The target was a rhamnan synthesis F family protein from Brachyspira, possibly a single domain of it. Its site was a largely hydrophobic surface formed by helices and a neighbouring strand, and the binder was a nanobody.

Target sequence: MKRLAIFAGYDKDNIIDDYVVYYIKELKKVADIVYVCNCNMLESELDKISSYCIHIINGRHGEYDFGSYKRGFIYVRNNKIIFDYDYLLLCNDSNFGPFIPFENMF

Starting nanobody: QVQLVESGGGLVQAGGSLRLSCAASGATSSIKVTTWFRQAPGKEREFVAAVFGMFGLTTYLPSVKGRFTISRDNAKNTVYLQMSSLKPEDTAVYYCGGDNGLVISLRPDQDYWGQGTQVTVSS

This is the structural model for those sequences.
Amino acid sequence: MKRLAIFAGYDKDNIIDDYVVYYIKELKKVADIVYVCNCNMLESELDKISSYCIHIINGRHGEYDFGSYKRGFIYVRNNKIIFDYDYLLLCNDSNFGPFIPFENMF
Amino acid sequence: QVQLVESGGGLVQAGGSLRLSCAASGATSSIKVTTWFRQAPGKEREFVAAVFGMFGLTTYLPSVKGRFTISRDNAKNTVYLQMSSLKPEDTAVYYCGGDNGLVISLRPDQDYWGQGTQVTVSS
């Protein structure tokens, strides 16, 4: 089973909270990750998660999580990698939650 | 409870067109992604096209891209597959499946399935 996660990121202060770093670390155990910000995330903050992601799209687009999922989907479709996967997960820091191990969810 | 019912199949000449419908009833708000699969005799079900209702985004099996168009009418809870330039190799039973939107399957293991509609393309 191969899973691709599109993670919608946002922070009003352009940082990646420790909670989000934990979420991404756990998510990487079960999926490849495309992280898409809706903010101008600091490069030093992106470094906290870059080793867990196959691609990062940074920059405010103003369309909330919908816009992030859209941009991540377009990236993987245009780069012809979507069919390398069995499942596509649409994630943010609120859904699927890091309250249980991801490997137990799947 | 969700029911999916496919319709619009039939016999058509090569180069012709058909429009398939996938009508959803019941707790339809639980379906966020609708996917068409097809199964030719002696073959496994294969992905054809999907529409992400919230995004208006679509994806297609490469062999049908440019010939098939998937669309959604939210008011009717119906997803369409417009098939054009049909070829004999498109002959199959076409199934629609539905997913609840957080996990989208590109495999034939959706949460909800219809009964299928036969498409036969004669040469």
């Amino acid at each position: 089973m191969k899973r691709l996660a599109i993670f919608a990121g946002y922070d009003k202060d352009n940082i990646i909270d420790d909670y989000v770093v934990y979420y991404i670390k756990e998510l990487k155990k079960v999926a490849d990750i495309v992280y898409v910000c809706n903010c101008n995330m600091l490069e030093s903050e992106l470094d906290k998660i870059s080793s867990y992601c196959i691609h990062i799209i940074n920059g405010r687009h103003g369309e909330y999580d919908f816009g992030s999922y859209k941009r991540g989907f377009i990236y993987v479709r245009n780069n012809k990698i979507i069919f390398d996967y069995d499942y596509l997960l649409l994630c943010n820091d609120s859904n699927f939650g890091p309250f249980i191990p991801f490997e137990n969810m799947f | 409870q969700v029911q999916l019912v496919e319709s619009g199949g039939g016999l058509v000449q090569a180069g012709g067109s058909l429009r398939l419908s996938c009508a959803a009833s019941g707790a339809t708000s639980s379906i966020k992604v609708t996917t068409w699969f097809r199964q030719a005799p002696g073959k496994e079900r294969e992905f054809v096209a999907a529409v992400f209702g919230m995004f208006g985004l679509t994806t297609y099996l490469p062999s049908v891209k440019g010939r098939f168009t998937i669309s959604r009418d939210n008011a009717k809870n119906t997803v369409y597959l417009q098939m054009s330039s049909l070829k004999p190799e498109d002959t199959a039973v076409y199934y629609c499946g539905g997913d609840n939107g957080l996990v989208i399957s590109l495999r034939p293991d959706q949460d909800y399935w219809g009964q299928g509609t036969q498409v036969t393309v004669s040469s």

Residues are numbered sequentially along each chain, not by an antibody scheme. Every structure and binding verdict here was a computed prediction, not a measurement.

At the start, the binder's CDR2 loop laid Phe52, Phe55 and Leu57 against the helical face around target Phe66, Tyr69 and Phe73. Its CDR3 loop made backbone hydrogen bonds to target Asp86, Leu88 and Leu90. Each round mutated the best design so far, called the reference, and was judged against it.

## Round 1: R107F

With R107F included, the binder was predicted to fall far behind the reference. Arg107 in CDR3 had rested against target Asp86, whereas the mutant could not be placed with confidence. A positive side chain plausibly suited that acidic neighbour better than an uncharged ring did. The mutation was dropped.

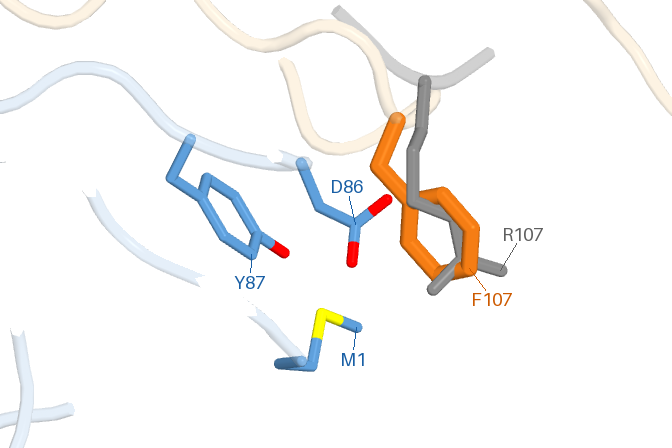
R107F near target Met1, Asp86 and Tyr87, with the old side chain gray, the new one orange and target residues blue. The close-ups each come from a single predicted structure, whose polar contacts are dashed; some don't hold up in repeat predictions, and the text doesn't count them.

## Round 2: I104L

The I104L mutation boosted predicted affinity and entered the reference. This CDR3 position kept its backbone hydrogen bond and packing with target Leu88 but left target Leu90, which binder Leu102 now packed against. Binder Leu106 reached target Phe83, while contacts with target Phe96 disappeared. Moving the side-chain branch away from the backbone may have let the loop settle better.

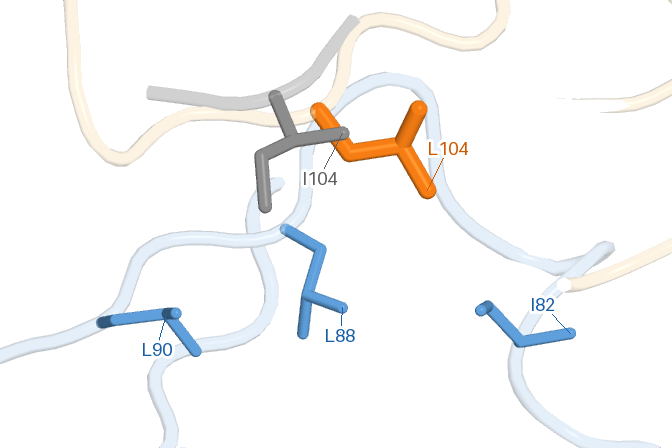
I104L beside target Ile82, Leu88 and Leu90.

## Round 3: S30R

The binder with S30R was expected to bind about as avidly as the reference. Neither serine nor arginine at this CDR1 position made lasting contact with the target, so the added charge apparently had no partner. Ser30 stayed.

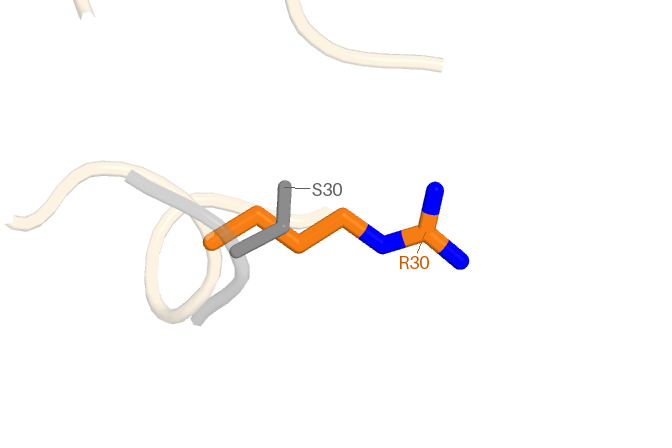
S30R, with no target residue close enough to draw.

## Round 4: D109Y

Summary for D109Y: a large predicted setback. Asp109 in CDR3 had packed against target Tyr87 and hydrogen-bonded to it, and the mutant gave no reliable complex. A bulky ring probably could not stand in for the compact carboxylate, a good hydrogen-bond acceptor.

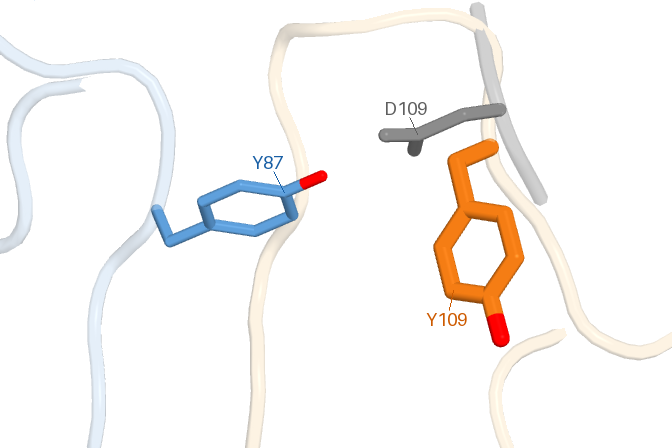
D109Y beside target Tyr87.

## Round 5: Q110Y

As long as it carried Q110Y, the binder was predicted to underperform the reference badly. Neither residue at this CDR3 position touched the target steadily. Binder Leu102 lost its packing against target Leu90, but that hardly explained so large a drop.

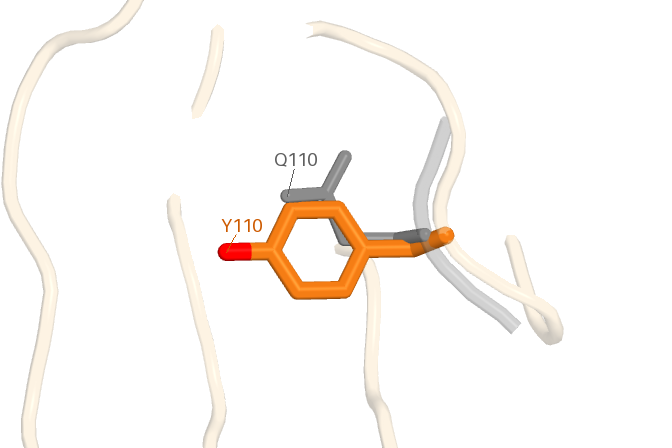
Q110Y, with no target residue within drawing range.

## Round 6: G53N

The G53N mutation raised computed affinity and was carried forward. This CDR2 position had no steady target contact before or after, and binder Leu102 and Leu104 actually lost packing against target Leu90 and Leu88, respectively. The contacts did not explain the gain, although replacing a flexible glycine may have steadied the loop.

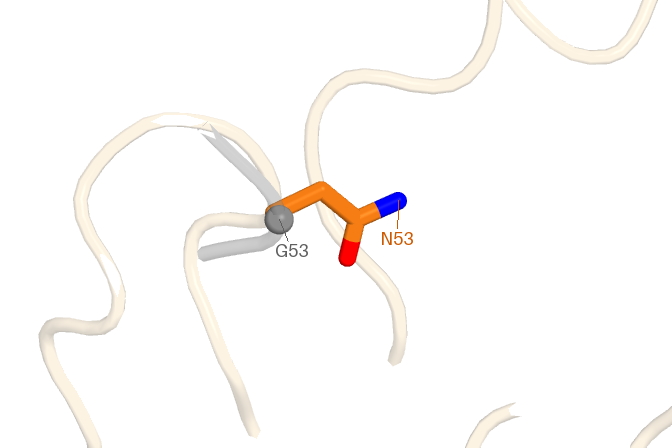
G53N, with no target residue near enough to show.

## Round 7: F55L+D99K+L106R

The binder with F55L+D99K+L106R was expected to bind more avidly than the reference, and replaced it. In CDR2, Leu55 kept target Phe66 and Tyr69 but gave up Leu90. In CDR3, Lys99 grazed target Phe106, where aspartate had made no steady contact. Binder Arg106 lost target Ile82 while keeping Phe83 and the backbone bond to Asp86.

Elsewhere, binder Leu102 regained target Leu90, binder Val103 traded target Leu89 for Phe106, and framework Phe47 left target Phe83. Because the mutations arrived together, none could be credited alone.

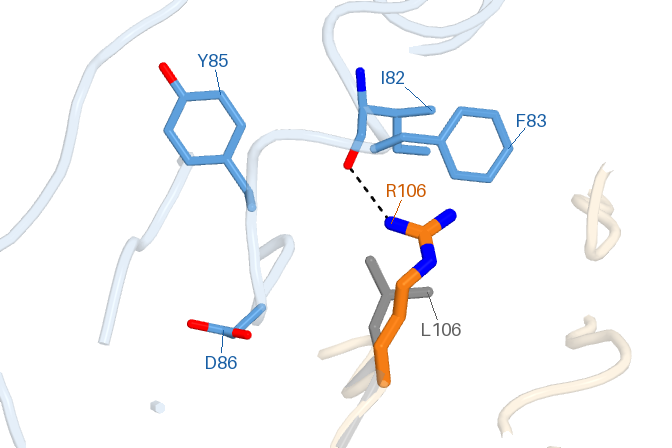
L106R among target Ile82, Phe83, Tyr85 and Asp86.

## Round 8: F52A+V103Y+R106W

Summary for F52A+V103Y+R106W: a severe predicted setback, with no trustworthy binding arrangement. Binder Phe52 had bridged target Phe73, Leu88 and Leu90, a span beyond alanine's reach. Larger rings might also have crowded the places where binder Val103 met target Tyr87 and binder Arg106 met target Phe83. The blame could not be divided.

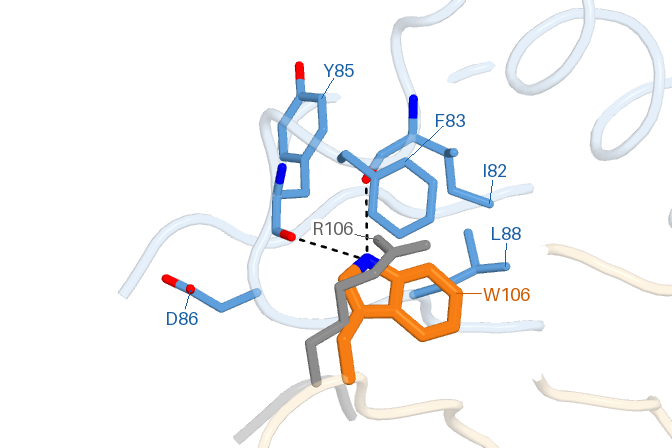
R106W near target Ile82, Phe83, Asp86 and Leu88.

## Round 9: L57F

With L57F included, the binder was predicted to track the reference closely. The new CDR2 ring kept target Lys70 and Phe73 and added Phe66, Tyr69 and Leu90, but binder Phe52 lost target Phe73. The two binder rings may have competed for one surface, so wider contact brought no net benefit. Leu57 stayed.

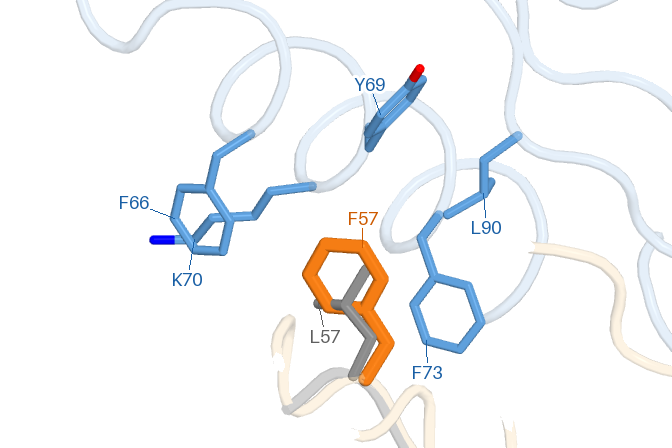
L57F among target Phe66, Tyr69, Lys70, Phe73 and Leu90.

## Round 10: L102V

The L102V mutation compromised predicted affinity. Valine kept both the backbone bond and the packing with target Leu90. Binder Val103 even gained target Leu89, and binder Arg106 gained hydrogen bonds to the target backbone. The contacts thus left the loss unexplained, though the shorter side chain may have fitted less snugly.

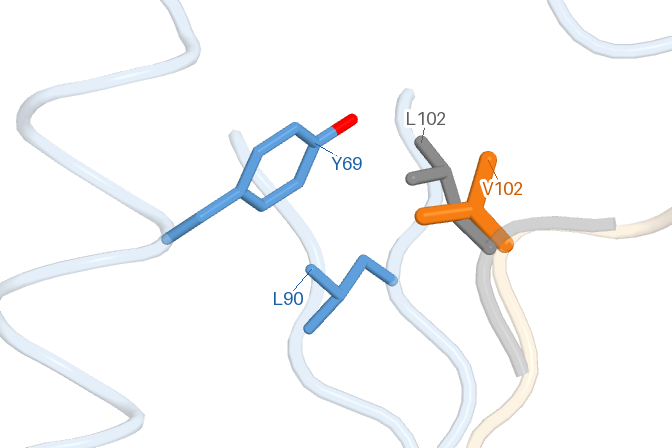
L102V beside target Tyr69 and Leu90.

## Round 11: L102P+L104P+S105Y

The binder with L102P+L104P+S105Y was expected to bind far less avidly than the reference, and no convincing complex emerged. Binder Leu102 and Leu104 had made backbone bonds to target Leu90 and Leu88, while binder Ser105 lay against target Tyr87. Proline lacks an amide hydrogen and restricts the backbone, so disrupted strand pairing was a likely cause, though the tyrosine could have contributed.

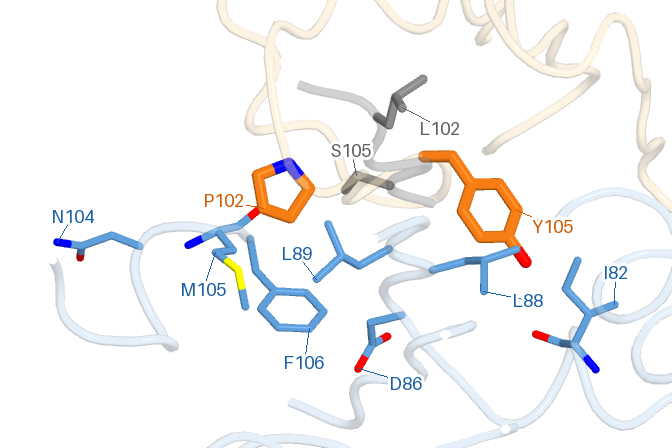
L102P and S105Y, laid onto the earlier design's pose, near target Asp86, Leu88, Leu89 and Phe106.

## Round 12: L55N

Summary for L55N: a major setback in modelled binding. Leu55 in CDR2 had packed against target Phe66 and Tyr69, whereas asparagine only brushed Phe66. Binder Met54 picked up contact with that ring without rescuing the design. Since leucine and asparagine are similar in size, the likelier problem was a polar amide facing an aromatic patch.

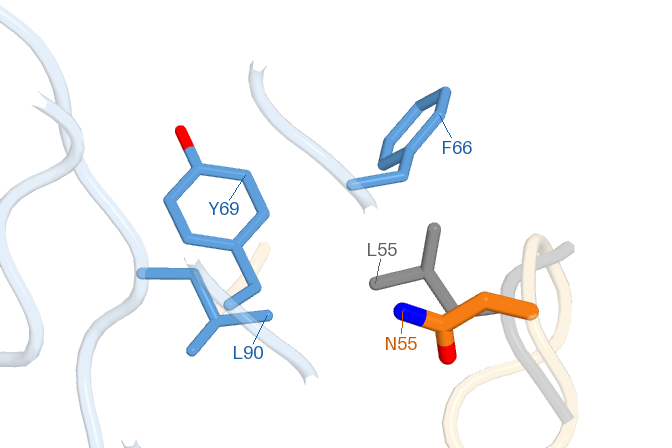
L55N beside target Phe66, Tyr69 and Leu90.

## Round 13: L57M+R107S+D109G

As long as it carried L57M+R107S+D109G, the binder was predicted to underperform the reference. Met57 in CDR2 kept leucine's partners and added target Tyr69. In CDR3, Ser107 lost target Met1 and only skimmed Asp86 and Tyr87, while Gly109 lost both the hydrogen bond and the packing with target Tyr87. These CDR3 losses seemed the likelier cause, in line with rounds 1 and 4.

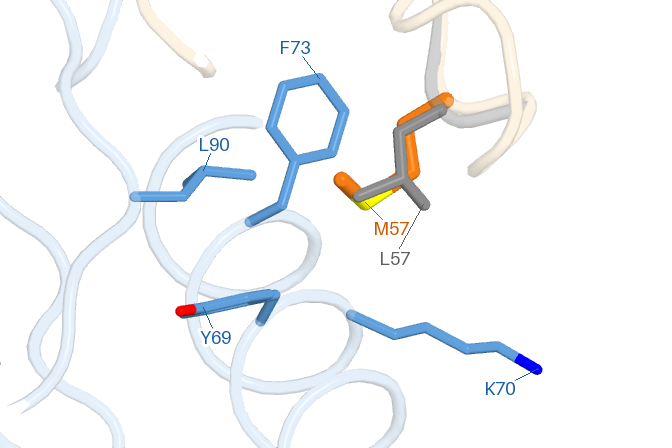
L57M among target Tyr69, Lys70, Phe73 and Leu90.

## Round 14: L55M

The L55M mutation left predicted affinity about unchanged and was not adopted. Methionine kept target Phe66 and Tyr69 and also reached Leu90. Binder Met54 gained target Phe66, and binder Arg106 bonded to the backbone of target Tyr85. A flexible hydrophobic chain apparently served as well as leucine.

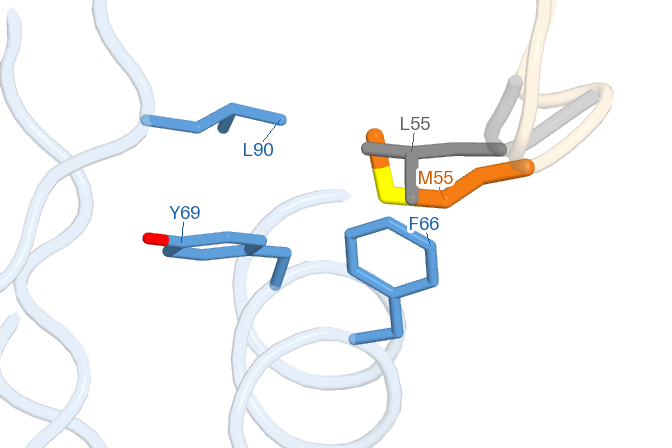
L55M beside target Phe66, Tyr69 and Leu90.

## Round 15: T59K

The binder with T59K was expected to bind much less avidly than the reference. Thr59 in CDR2 had simply rested on target Ile82. Lysine added packing against target Phe83 and hydrogen bonds to the backbone of target Ile82 and Tyr85, and binder Arg106 gained a salt bridge to target Asp86. These gains did not explain the outcome. Stripping water from a charged group is costly, and that may have outweighed them.

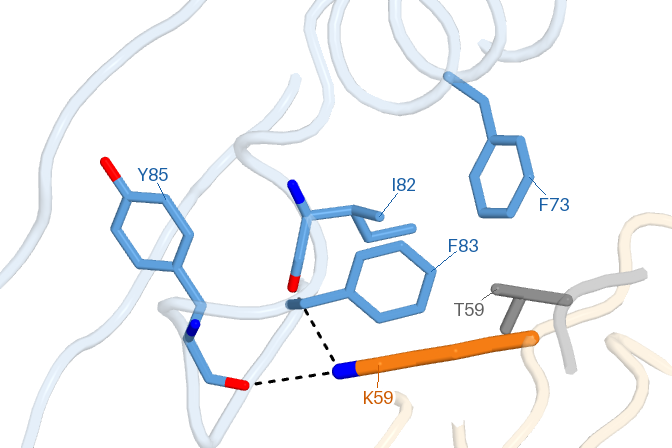
T59K among target Phe73, Ile82, Phe83 and Tyr85.

## Round 16: L55F

Summary for L55F: a neutral change in predicted binding, so Leu55 stayed. Restoring the original phenylalanine kept target Phe66 and Tyr69 and recovered Leu90. This reversal suggested that the gain in round 7 had come from D99K, L106R or both.

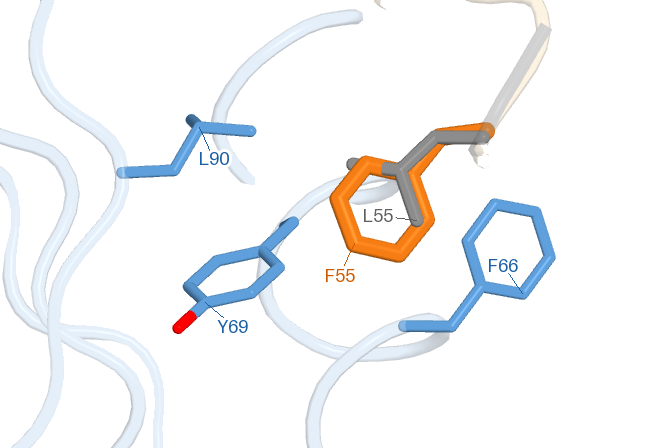
L55F beside target Phe66, Tyr69 and Leu90.

## Round 17: L104K

With L104K included, the binder was predicted to trail the reference by a wide margin. Binder Leu104 had made a backbone bond to target Leu88, and the mutant found no dependable placement. Lysine can form the same backbone bond, so the trouble probably lay in bringing a charge to a hydrophobic stretch that had accepted isoleucine and leucine.

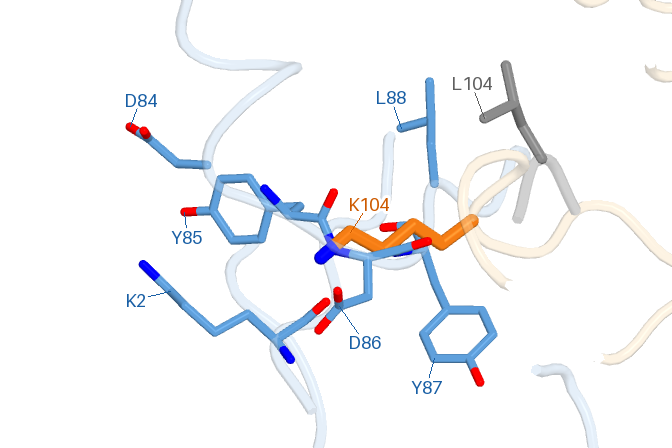
L104K, laid onto the earlier design's pose, near target Lys2, Asp86, Tyr87 and Leu88.

## Round 18: T58Y+L102F+S105D

The T58Y+L102F+S105D mutations sharply compromised computed affinity. Binder Tyr58 kept the backbone hydrogen bond to target Arg77, binder Phe102 held target Leu90 and added Phe66, and binder Asp105 still lay against target Tyr87. However, that tyrosine lost its packing with binder Arg107 and its hydrogen bond with binder Asp109, and binder Val103 left target Phe106. CDR3 may have been unsettled, but no single mutation could be blamed.

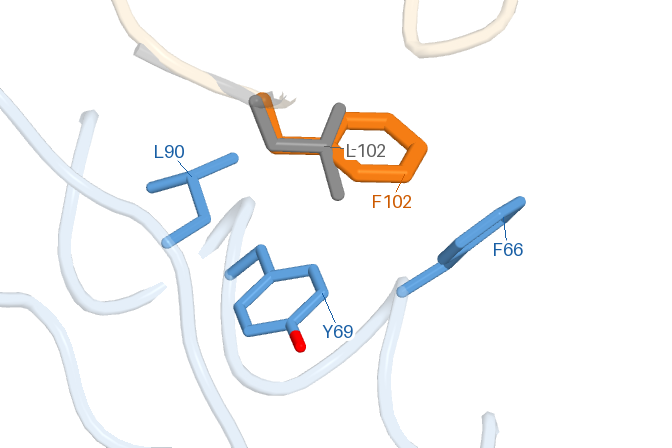
L102F beside target Phe66, Tyr69 and Leu90.

## Round 19: F52V+L57P+R106I

The binder with F52V+L57P+R106I was expected to bind far less avidly than the reference. In CDR2, Val52 lost target Leu88 and scarcely reached Phe73 and Leu90, although Pro57 kept leucine's partners. Binder Ile106 held target Phe83 but lost the backbone bond to Asp86. Thinner packing and weaker strand pairing could both have mattered, and new contacts elsewhere did not compensate.

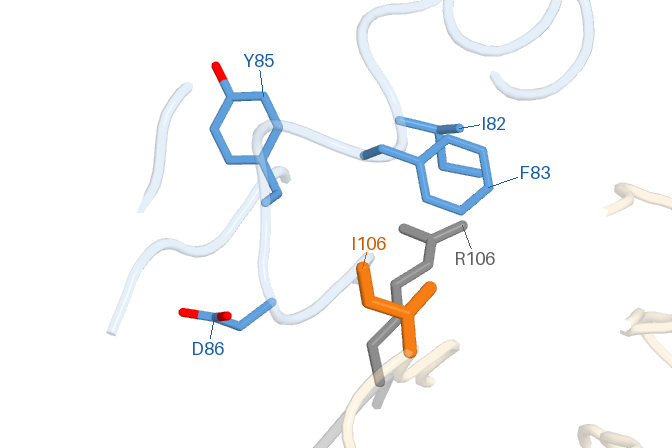
R106I among target Ile82, Phe83, Tyr85 and Asp86.

## The final design and what the target wanted

The best design was the reference set in round 7, carrying G53N+F55L+D99K+I104L+L106R. It was predicted to bind far better than the start, with a confidently modelled interface.

Final nanobody: QVQLVESGGGLVQAGGSLRLSCAASGATSSIKVTTWFRQAPGKEREFVAAVFNMLGLTTYLPSVKGRFTISRDNAKNTVYLQMSSLKPEDTAVYYCGGKNGLVLSRRPDQDYWGQGTQVTVSS

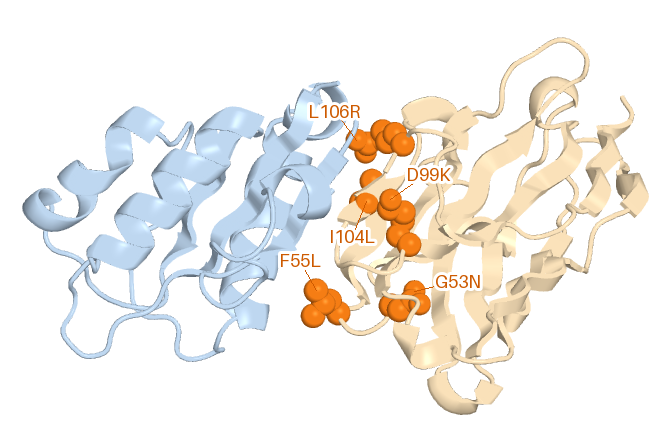
The whole final complex, with the target pale blue, the binder pale orange and side chains that differ from the start as orange spheres.

On the helical face, the predictions favored hydrophobic CDR2 side chains. Binder Phe52 bridged helix and strand, although it was only ever replaced alongside other mutations. Position 55 accepted leucine, methionine or phenylalanine, and position 57 leucine or phenylalanine. Threonine suited position 59 better than lysine, and asparagine beat glycine at 53 without steady target contact.

Along the strand, they favored a CDR3 whose positions 102, 104 and 106 made backbone bonds to target Leu90, Leu88 and Asp86. Leucine did best at binder positions 102 and 104, while Arg106 and Lys99 were supported only jointly. Binder Val103, Ser105, Arg107 and Asp109 gathered around target Tyr87, with the clearest case for keeping the last two.

The predictions argued against a polar residue at binder position 55, lysine at 59 or 104, valine at 102, aromatic rings at 107, 109 or 110, and probably proline in the paired strand. They favored preserving the backbone pairing and matching each side chain to its surroundings over simply adding contacts.